The starting design is a helical minibinder of 75 residues, modelled lying across the strands of a DUF3168 domain-containing protein from Arcobacteraceae.

Target sequence: MAIDKAKAKVKKILSLDLIDAVGIINTQGNYIYLVGTRREDTLNTKYTFAISIMGHSLVGSSESSEQLLEQALKEIYDYEVGTAKDLEVSSKLVEFEELLGYVVTLSLIETTK

Starting binder: MSEKEKDSLEAKLILFMQQVANGKFTPKGEKWMKENVVDFSDEEIDELFDDYPEEVREAAKKLVREFREYLKRKS

Predicted structure:
Amino acid sequence: MAIDKAKAKVKKILSLDLIDAVGIINTQGNYIYLVGTRREDTLNTKYTFAISIMGHSLVGSSESSEQLLEQALKEIYDYEVGTAKDLEVSSKLVEFEELLGYVVTLSLIETTK
Amino acid sequence: MSEKEKDSLEAKLILFMQQVANGKFTPKGEKWMKENVVDFSDEEIDELFDDYPEEVREAAKKLVREFREYLKRKS
């Protein structure tokens, strides 16, 4: 329940349609999955998600994984500014099974209760 | 190792974390894990992921540990 709420918040921050990853990512798409949680104190838990933007390598297209990454990073930045929070965002290029894309990690701290 | 090689290792391990929950790896993923990370100690994983928060580093350790167990069951 708390994980689902944190994930829903990520889905609201981003305009991308995120697919809950339940297995091997071997087709084009934008996926979300929980990496881990860490209790920050008695009231707060940090939820860390990975977002895998897996798609074409065509640079300059509006549908390229690079352009989707740039869009996602801007949306996260806008949220960080608007809420005065640091989501500890990181992004890195990844190749796997003829897909080229990016893995983004981000963290939300939410009330545990 | 170079920063580019470090980034590639980190990104692939993070990408593969969803596979742990299903107990399955593709043949290419399995080969890559065997060749690149199967023998990493927890300390080596901490050093690799030094720019990531603790819960990501713990997830990477869990992935490698569960991959080793997967290989034991397969053999």

From the binder's helix 1, Ala11, Ile14, Leu15 and Phe16 cover a nonpolar patch that includes target Val94, Phe96 and Val103. Binder Asp7, Glu10 and Asp51 form salt bridges with target Lys92, while Glu54 and Glu55 in helix 4 pair with target Arg38 and Lys46.

Every structure and every answer labelled Prediction comes from computer modelling, not from experiment. Each design is made by editing the reference, the best design so far, and is compared with it. Edits always name binder residues.

What does Lys12Glu + Phe16Met + Gln19Met + Ala59Ser do?

Prediction: The combination is expected to impair binding severely and is dropped. In the reference, binder Phe16 and Gln19 in helix 1 rest against target Phe96 and Ile24, Lys12 grazes target Val94 and Glu95, and Ala59 in helix 4 meets target Val35. The edited binder cannot be placed reliably. Losing an aromatic pairing or putting an acid near target Glu95 could be costly, but the edits cannot be separated.

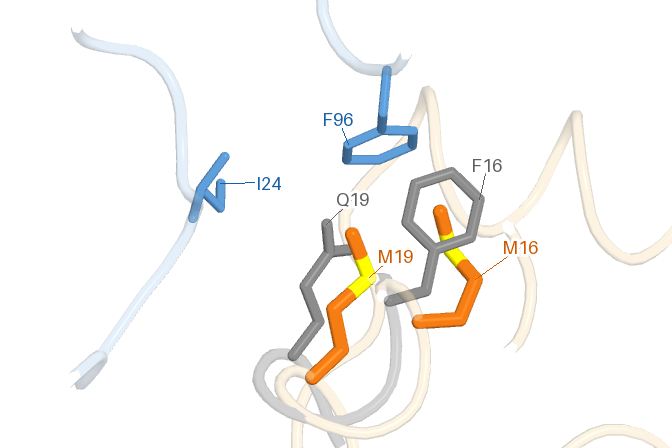
Gln19Met and Phe16Met beside target Ile24 and Phe96, with old side chains gray, new ones orange and target residues blue. These views use one predicted model apiece and draw its polar contacts as dashes; a bond that most other predictions lack is treated as absent in the text.

How does Glu55Tyr fare?

Prediction: Computed affinity decreases sharply, so the reference stands. Binder Glu55 in helix 4 lies against target Gly36, forms a salt bridge with target Lys46 and hydrogen-bonds to target Thr48. Tyrosine removes the charge and adds a bulky ring that may not fit here. No dependable pose emerges to show its contacts.

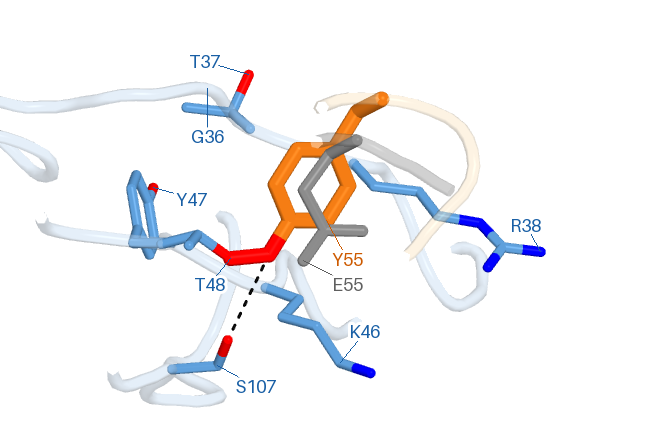
Glu55Tyr near target Gly36, Arg38, Lys46 and Thr48.

What follows from Lys12Glu + Phe16Tyr + Asp51Gln + Glu54Gln?

Prediction: A large decrease in predicted affinity rules this design out. The two glutamines remove charges that pair with target Lys92 and Arg38, tyrosine adds a hydroxyl to the ring facing target Phe96, and binder position 12 again turns acidic. The binder's placement becomes uncertain. Lys12Glu is common to two large losses, but is not isolated in either.

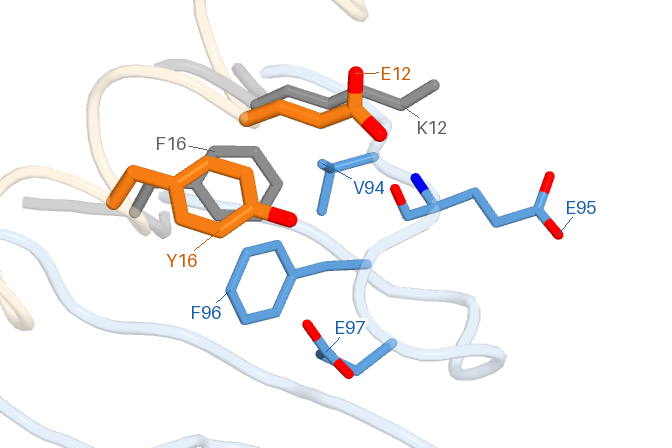
Lys12Glu and Phe16Tyr alongside target Val94, Glu95, Phe96 and Glu97.

What is the effect of Glu10Gln?

Prediction: This edit is predicted to improve binding, and the design becomes the reference. In helix 1, a salt bridge to target Lys92 gives way to a hydrogen bond, and binder Tyr52 gains a hydrogen bond to the same lysine. With binder Asp7 and Asp51 already pairing there, a neutral amide may ease the crowding of negative charge.

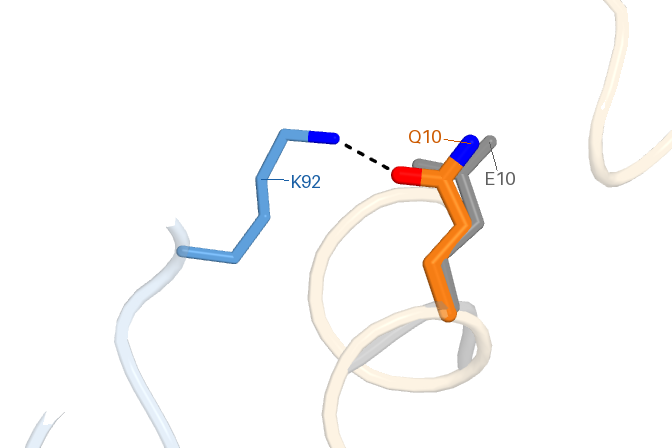
Glu10Gln next to target Lys92.

What happens with Glu55Phe?

Prediction: Modelled affinity decreases steeply, and the edit is discarded. In the reference, binder Glu55 touches target Gly36 and pairs with target Lys46. A phenylalanine side chain offers neither charge nor a polar tip, and the binder finds no convincing position. As with tyrosine, a large ring seems ill suited to this polar site.

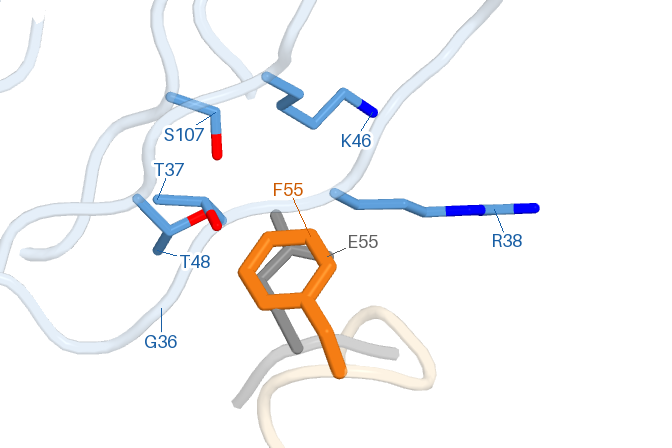
Glu55Phe among target Gly36, Arg38, Lys46 and Thr48.

How does Ala21Lys compare?

Prediction: Expected affinity is essentially unchanged, and the reference stays. Neither side chain at this loop position makes a lasting contact with the target, which probably explains the indifference. Elsewhere, binder Leu15 picks up target Met54 without evident benefit.

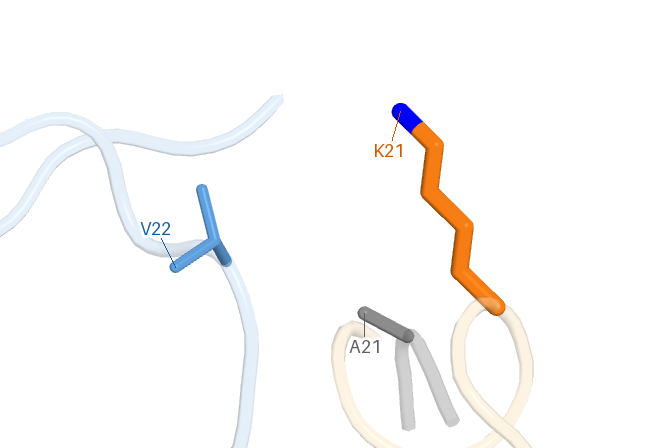
Ala21Lys with target Val22.

What does Glu55Asp do?

Prediction: The edit is predicted to impair binding greatly and is not kept. Aspartate retains the charge but is one carbon shorter, and no trustworthy pose results. It may be unable to reproduce glutamate's reach to target Lys46 and fit against target Gly36. Negative charge alone appears insufficient in this reference.

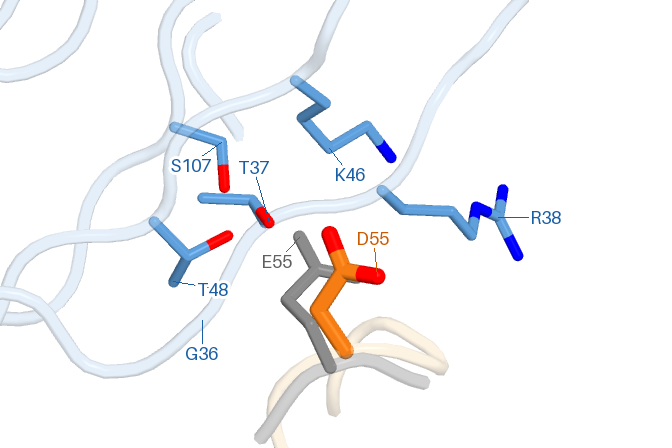
Glu55Asp near target Gly36, Arg38, Lys46 and Thr48.

What comes of Gln18Met + Val56Ile?

Prediction: Computed affinity increases, and both edits enter the reference. Binder Gln18 in helix 1 touches target Ala21, Ile25 and Tyr33 and hydrogen-bonds to target Ser52. Methionine gives up that bond but settles among target Ala21, Tyr31, Ile32, Tyr33, Ala50, Ile51 and Ser52, a largely nonpolar pocket suited to its flexible chain. In helix 4, valine only skims target Val35 and Thr48, whereas the larger isoleucine sits against both and reaches target Thr105. Either edit may help through fuller packing, although binder Leu15 and Met17 lose some contacts.

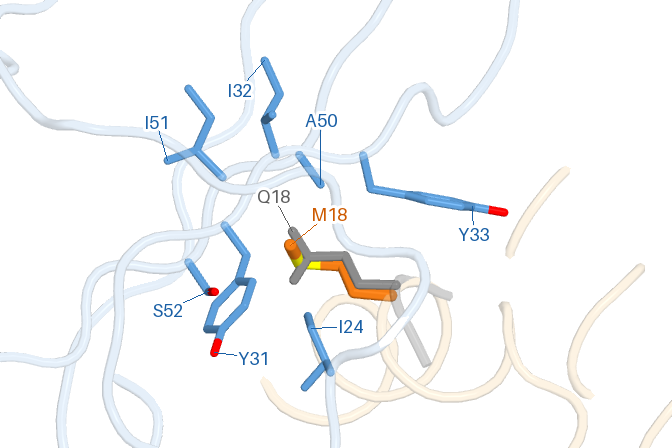
Gln18Met among target Tyr31, Ile32, Tyr33, Ala50, Ile51 and Ser52.

How does Glu55Gln fare?

Prediction: Modelled affinity holds about level, so the reference keeps glutamate. Glutamine loses the salt bridges to target Arg38 and Lys46 and the hydrogen bond to target Thr48, yet lies along target Gly36, Thr37, Arg38 and Thr48. Shape may therefore matter more than charge here, though the rings and aspartate were tested in earlier references.

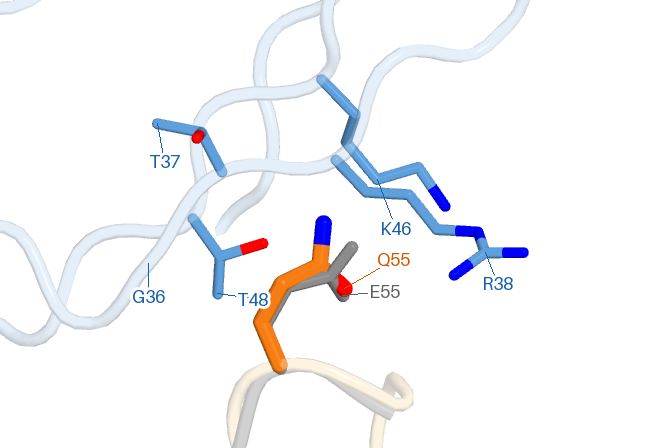
Glu55Gln beside target Gly36, Thr37, Arg38, Lys46 and Thr48.

What is the effect of Ala21Lys + Pro27Glu + Lys28Ala + Gly29Val?

Prediction: Together they are predicted to improve binding, and all four are carried forward. In helix 2, binder Ala28 keeps the lysine's contact with target Glu97 and adds target Phe96. Binder Val29 also leans on that ring, which glycine only brushes. Binder position 21 shifts from target Tyr33 to Gly23, position 27 still has no regular partner, and binder Thr26 loses its hydrogen bond to target Glu97. More nonpolar cover for target Phe96 is a plausible explanation, as are new contacts from binder Leu15 to target Met54 and Val103, but no single edit can take the credit.

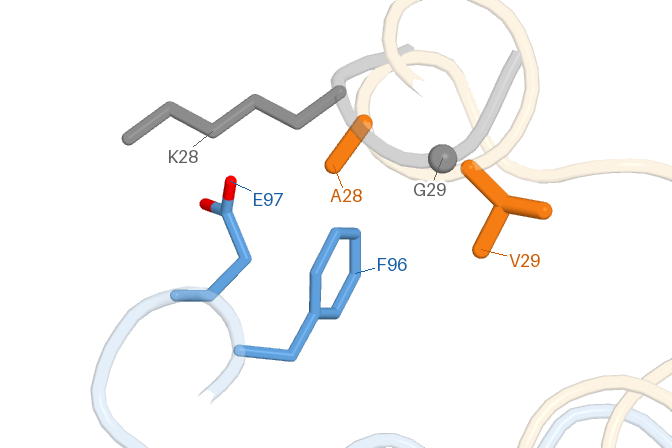
Lys28Ala and Gly29Val next to target Phe96 and Glu97.

What happens with Leu15Phe + Asp51Glu?

Prediction: There is little change in expected affinity, and neither edit is adopted. In helix 1, phenylalanine retains leucine's contacts with target Met54, Val94 and Val103 and adds target Ile25, Ser52 and Phe96. Either acid at binder loop position 51 pairs with target Lys92. The contacts do not explain why the broader footprint brings no gain.

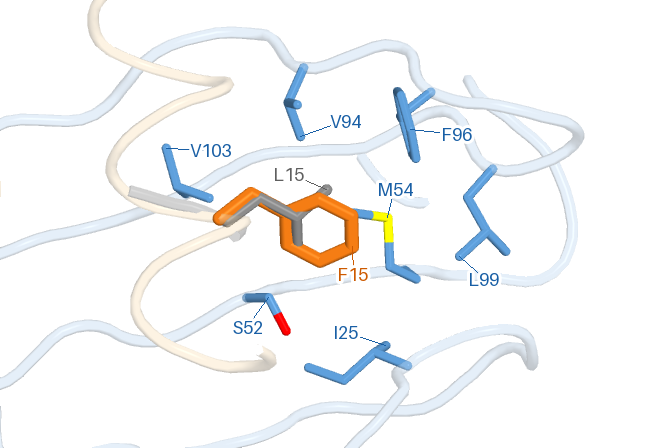
Leu15Phe among target Ile25, Met54, Val94, Phe96 and Val103.

What does Thr26Pro do?

Prediction: Computed affinity stays much the same, leaving the reference in place. Binder Thr26, in a loop, only grazes target Ile24, and proline has no persistent contact, so there seems little to lose. Binder Met17 regains contact with target Val35.

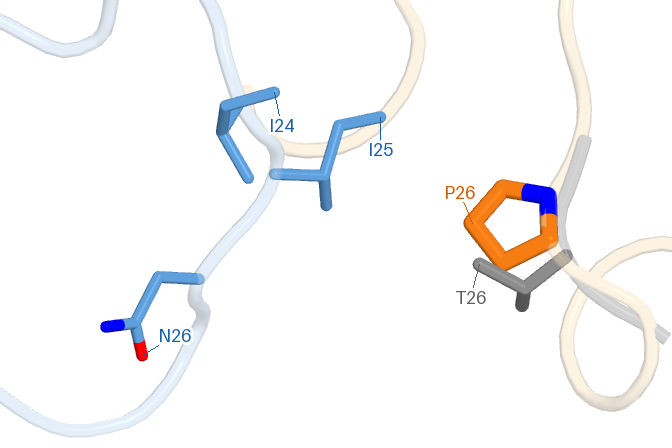
Thr26Pro near target Ile24, Ile25 and Asn26.

What follows from Met18Gln + Ala28Lys + Ile56Val + Ala59Pro?

Prediction: This set is predicted to impair binding heavily and is rejected. Three edits restore starting residues. Binder Gln18 makes a backbone hydrogen bond with target Gly23 but leaves much of the methionine's pocket, Lys28 loses target Phe96, and Val56 loses target Thr48 and Thr105. Binder Pro59 makes only glancing contact and could strain helix 4. Lost nonpolar packing is a likely cause, though the proline's share is unknown.

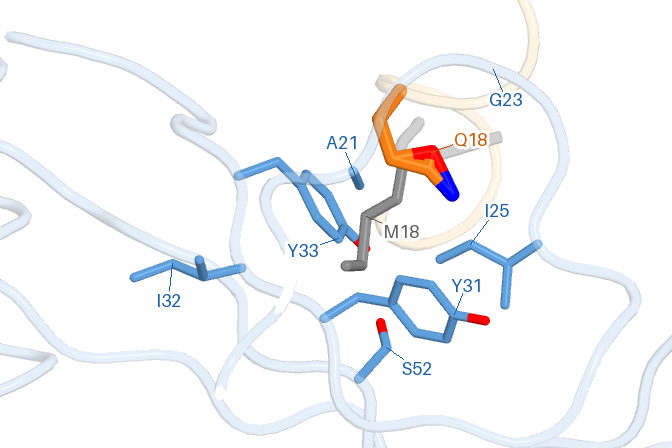
Met18Gln with target Ala21, Gly23, Ile25, Tyr33 and Ser52.

How does Lys21Arg compare?

Prediction: No clear shift in modelled affinity appears, and lysine is retained. Arginine keeps the contact with target Gly23, adds target Tyr33 and hydrogen-bonds to the backbone of target Ala21. Meanwhile binder Leu15 loses target Met54 and binder Met18 loses target Ala21, so gains and losses may cancel.

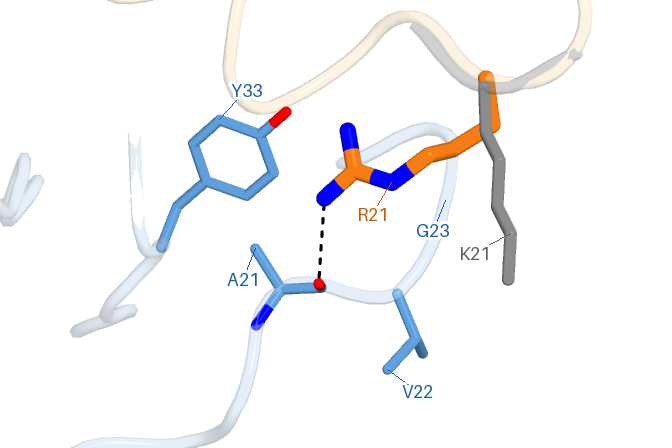
Lys21Arg beside target Ala21, Val22, Gly23 and Tyr33.

What comes of Glu55Ser + Ile56Ala?

Prediction: Expected affinity decreases, so the pair is set aside. Serine still touches target Gly36 and hydrogen-bonds to target Thr48, but no longer reaches target Arg38 or Lys46. Of isoleucine's contacts, alanine keeps only a faint one with target Val35. Shrinking both side chains probably loosens helix 4 against the strands. The pose survives with a short serine, however, so length alone may not explain the aspartate result.

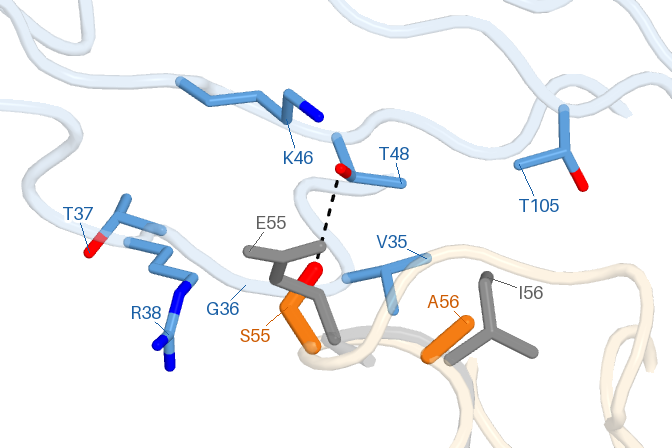
Glu55Ser and Ile56Ala near target Val35, Arg38, Lys46, Thr48 and Thr105.

What happens with Met17Tyr + Met18Val?

Prediction: The pair is predicted to impair binding, and both methionines stay. Binder Tyr17 sits against target Tyr33 and Val35, which methionine only skims. Binder Val18, however, leaves the pocket except for a light touch on target Ala21, and binder Glu55 loses its hydrogen bond to target Thr48. Short, branched valine probably costs more than the neighbouring ring can repay, although neither edit is tested alone.

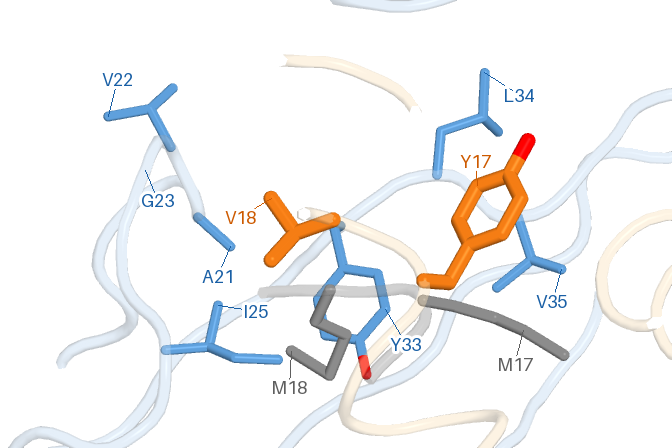
Met18Val and Met17Tyr alongside target Ala21, Ile25, Tyr33 and Val35.

What is the effect of Glu66Gln?

Prediction: Computed affinity hardly moves, and the edit is not taken up. Neither residue at this helix 4 position engages the target consistently, so its charge probably matters little to the interface.

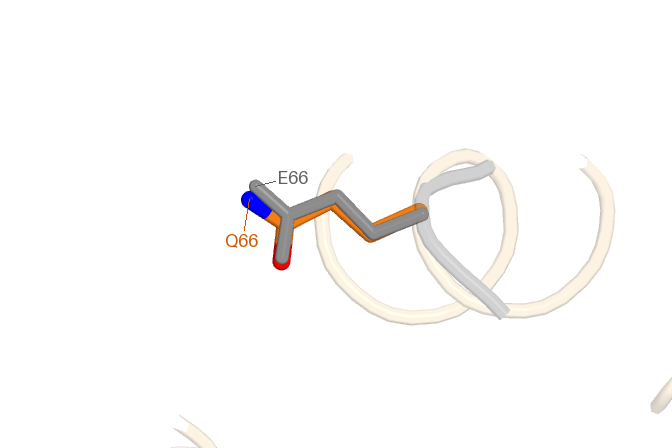
Glu66Gln, with no target residue near enough to be drawn.

The best design overall carries Glu10Gln + Gln18Met + Ala21Lys + Pro27Glu + Lys28Ala + Gly29Val + Val56Ile. Its interface is modelled with confidence, and its predicted affinity is far above that of the starting design.

Final binder: MSEKEKDSLQAKLILFMMQVKNGKFTEAVEKWMKENVVDFSDEEIDELFDDYPEEIREAAKKLVREFREYLKRKS

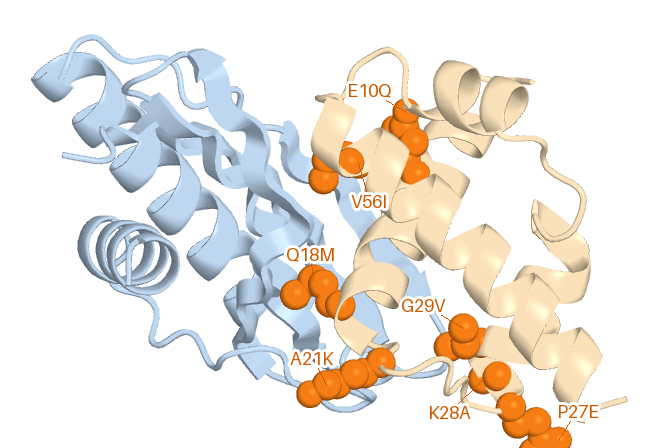
The whole final complex, with the target pale blue, the binder pale orange and side chains that differ from the start as orange spheres.

Against this target, the predictions favor nonpolar packing across the strands, bordered by polar contacts. A long, flexible methionine at binder position 18 fills the pocket around target Tyr33 and Ala50, and isoleucine at 56 covers target Val35, Thr48 and Thr105. Binder Ala11, Ile14 and Leu15 cover the patch at target Val94 and Val103, while binder Phe16, Ala28, Val29 and Trp32 surround target Phe96. Support for these choices comes from contacts and combined edits, so their individual worth is uncertain.

At target Lys92, the predictions prefer a neutral amide at binder position 10, alongside binder Asp7, Asp51 and Tyr52. Near target Arg38 and Lys46, they favor glutamate or glutamine at binder position 55 and argue strongly against tyrosine, phenylalanine or aspartate. More tentatively, they discourage short or polar residues at binder position 18, smaller ones at 56, and combinations that make 12 acidic while replacing Phe16.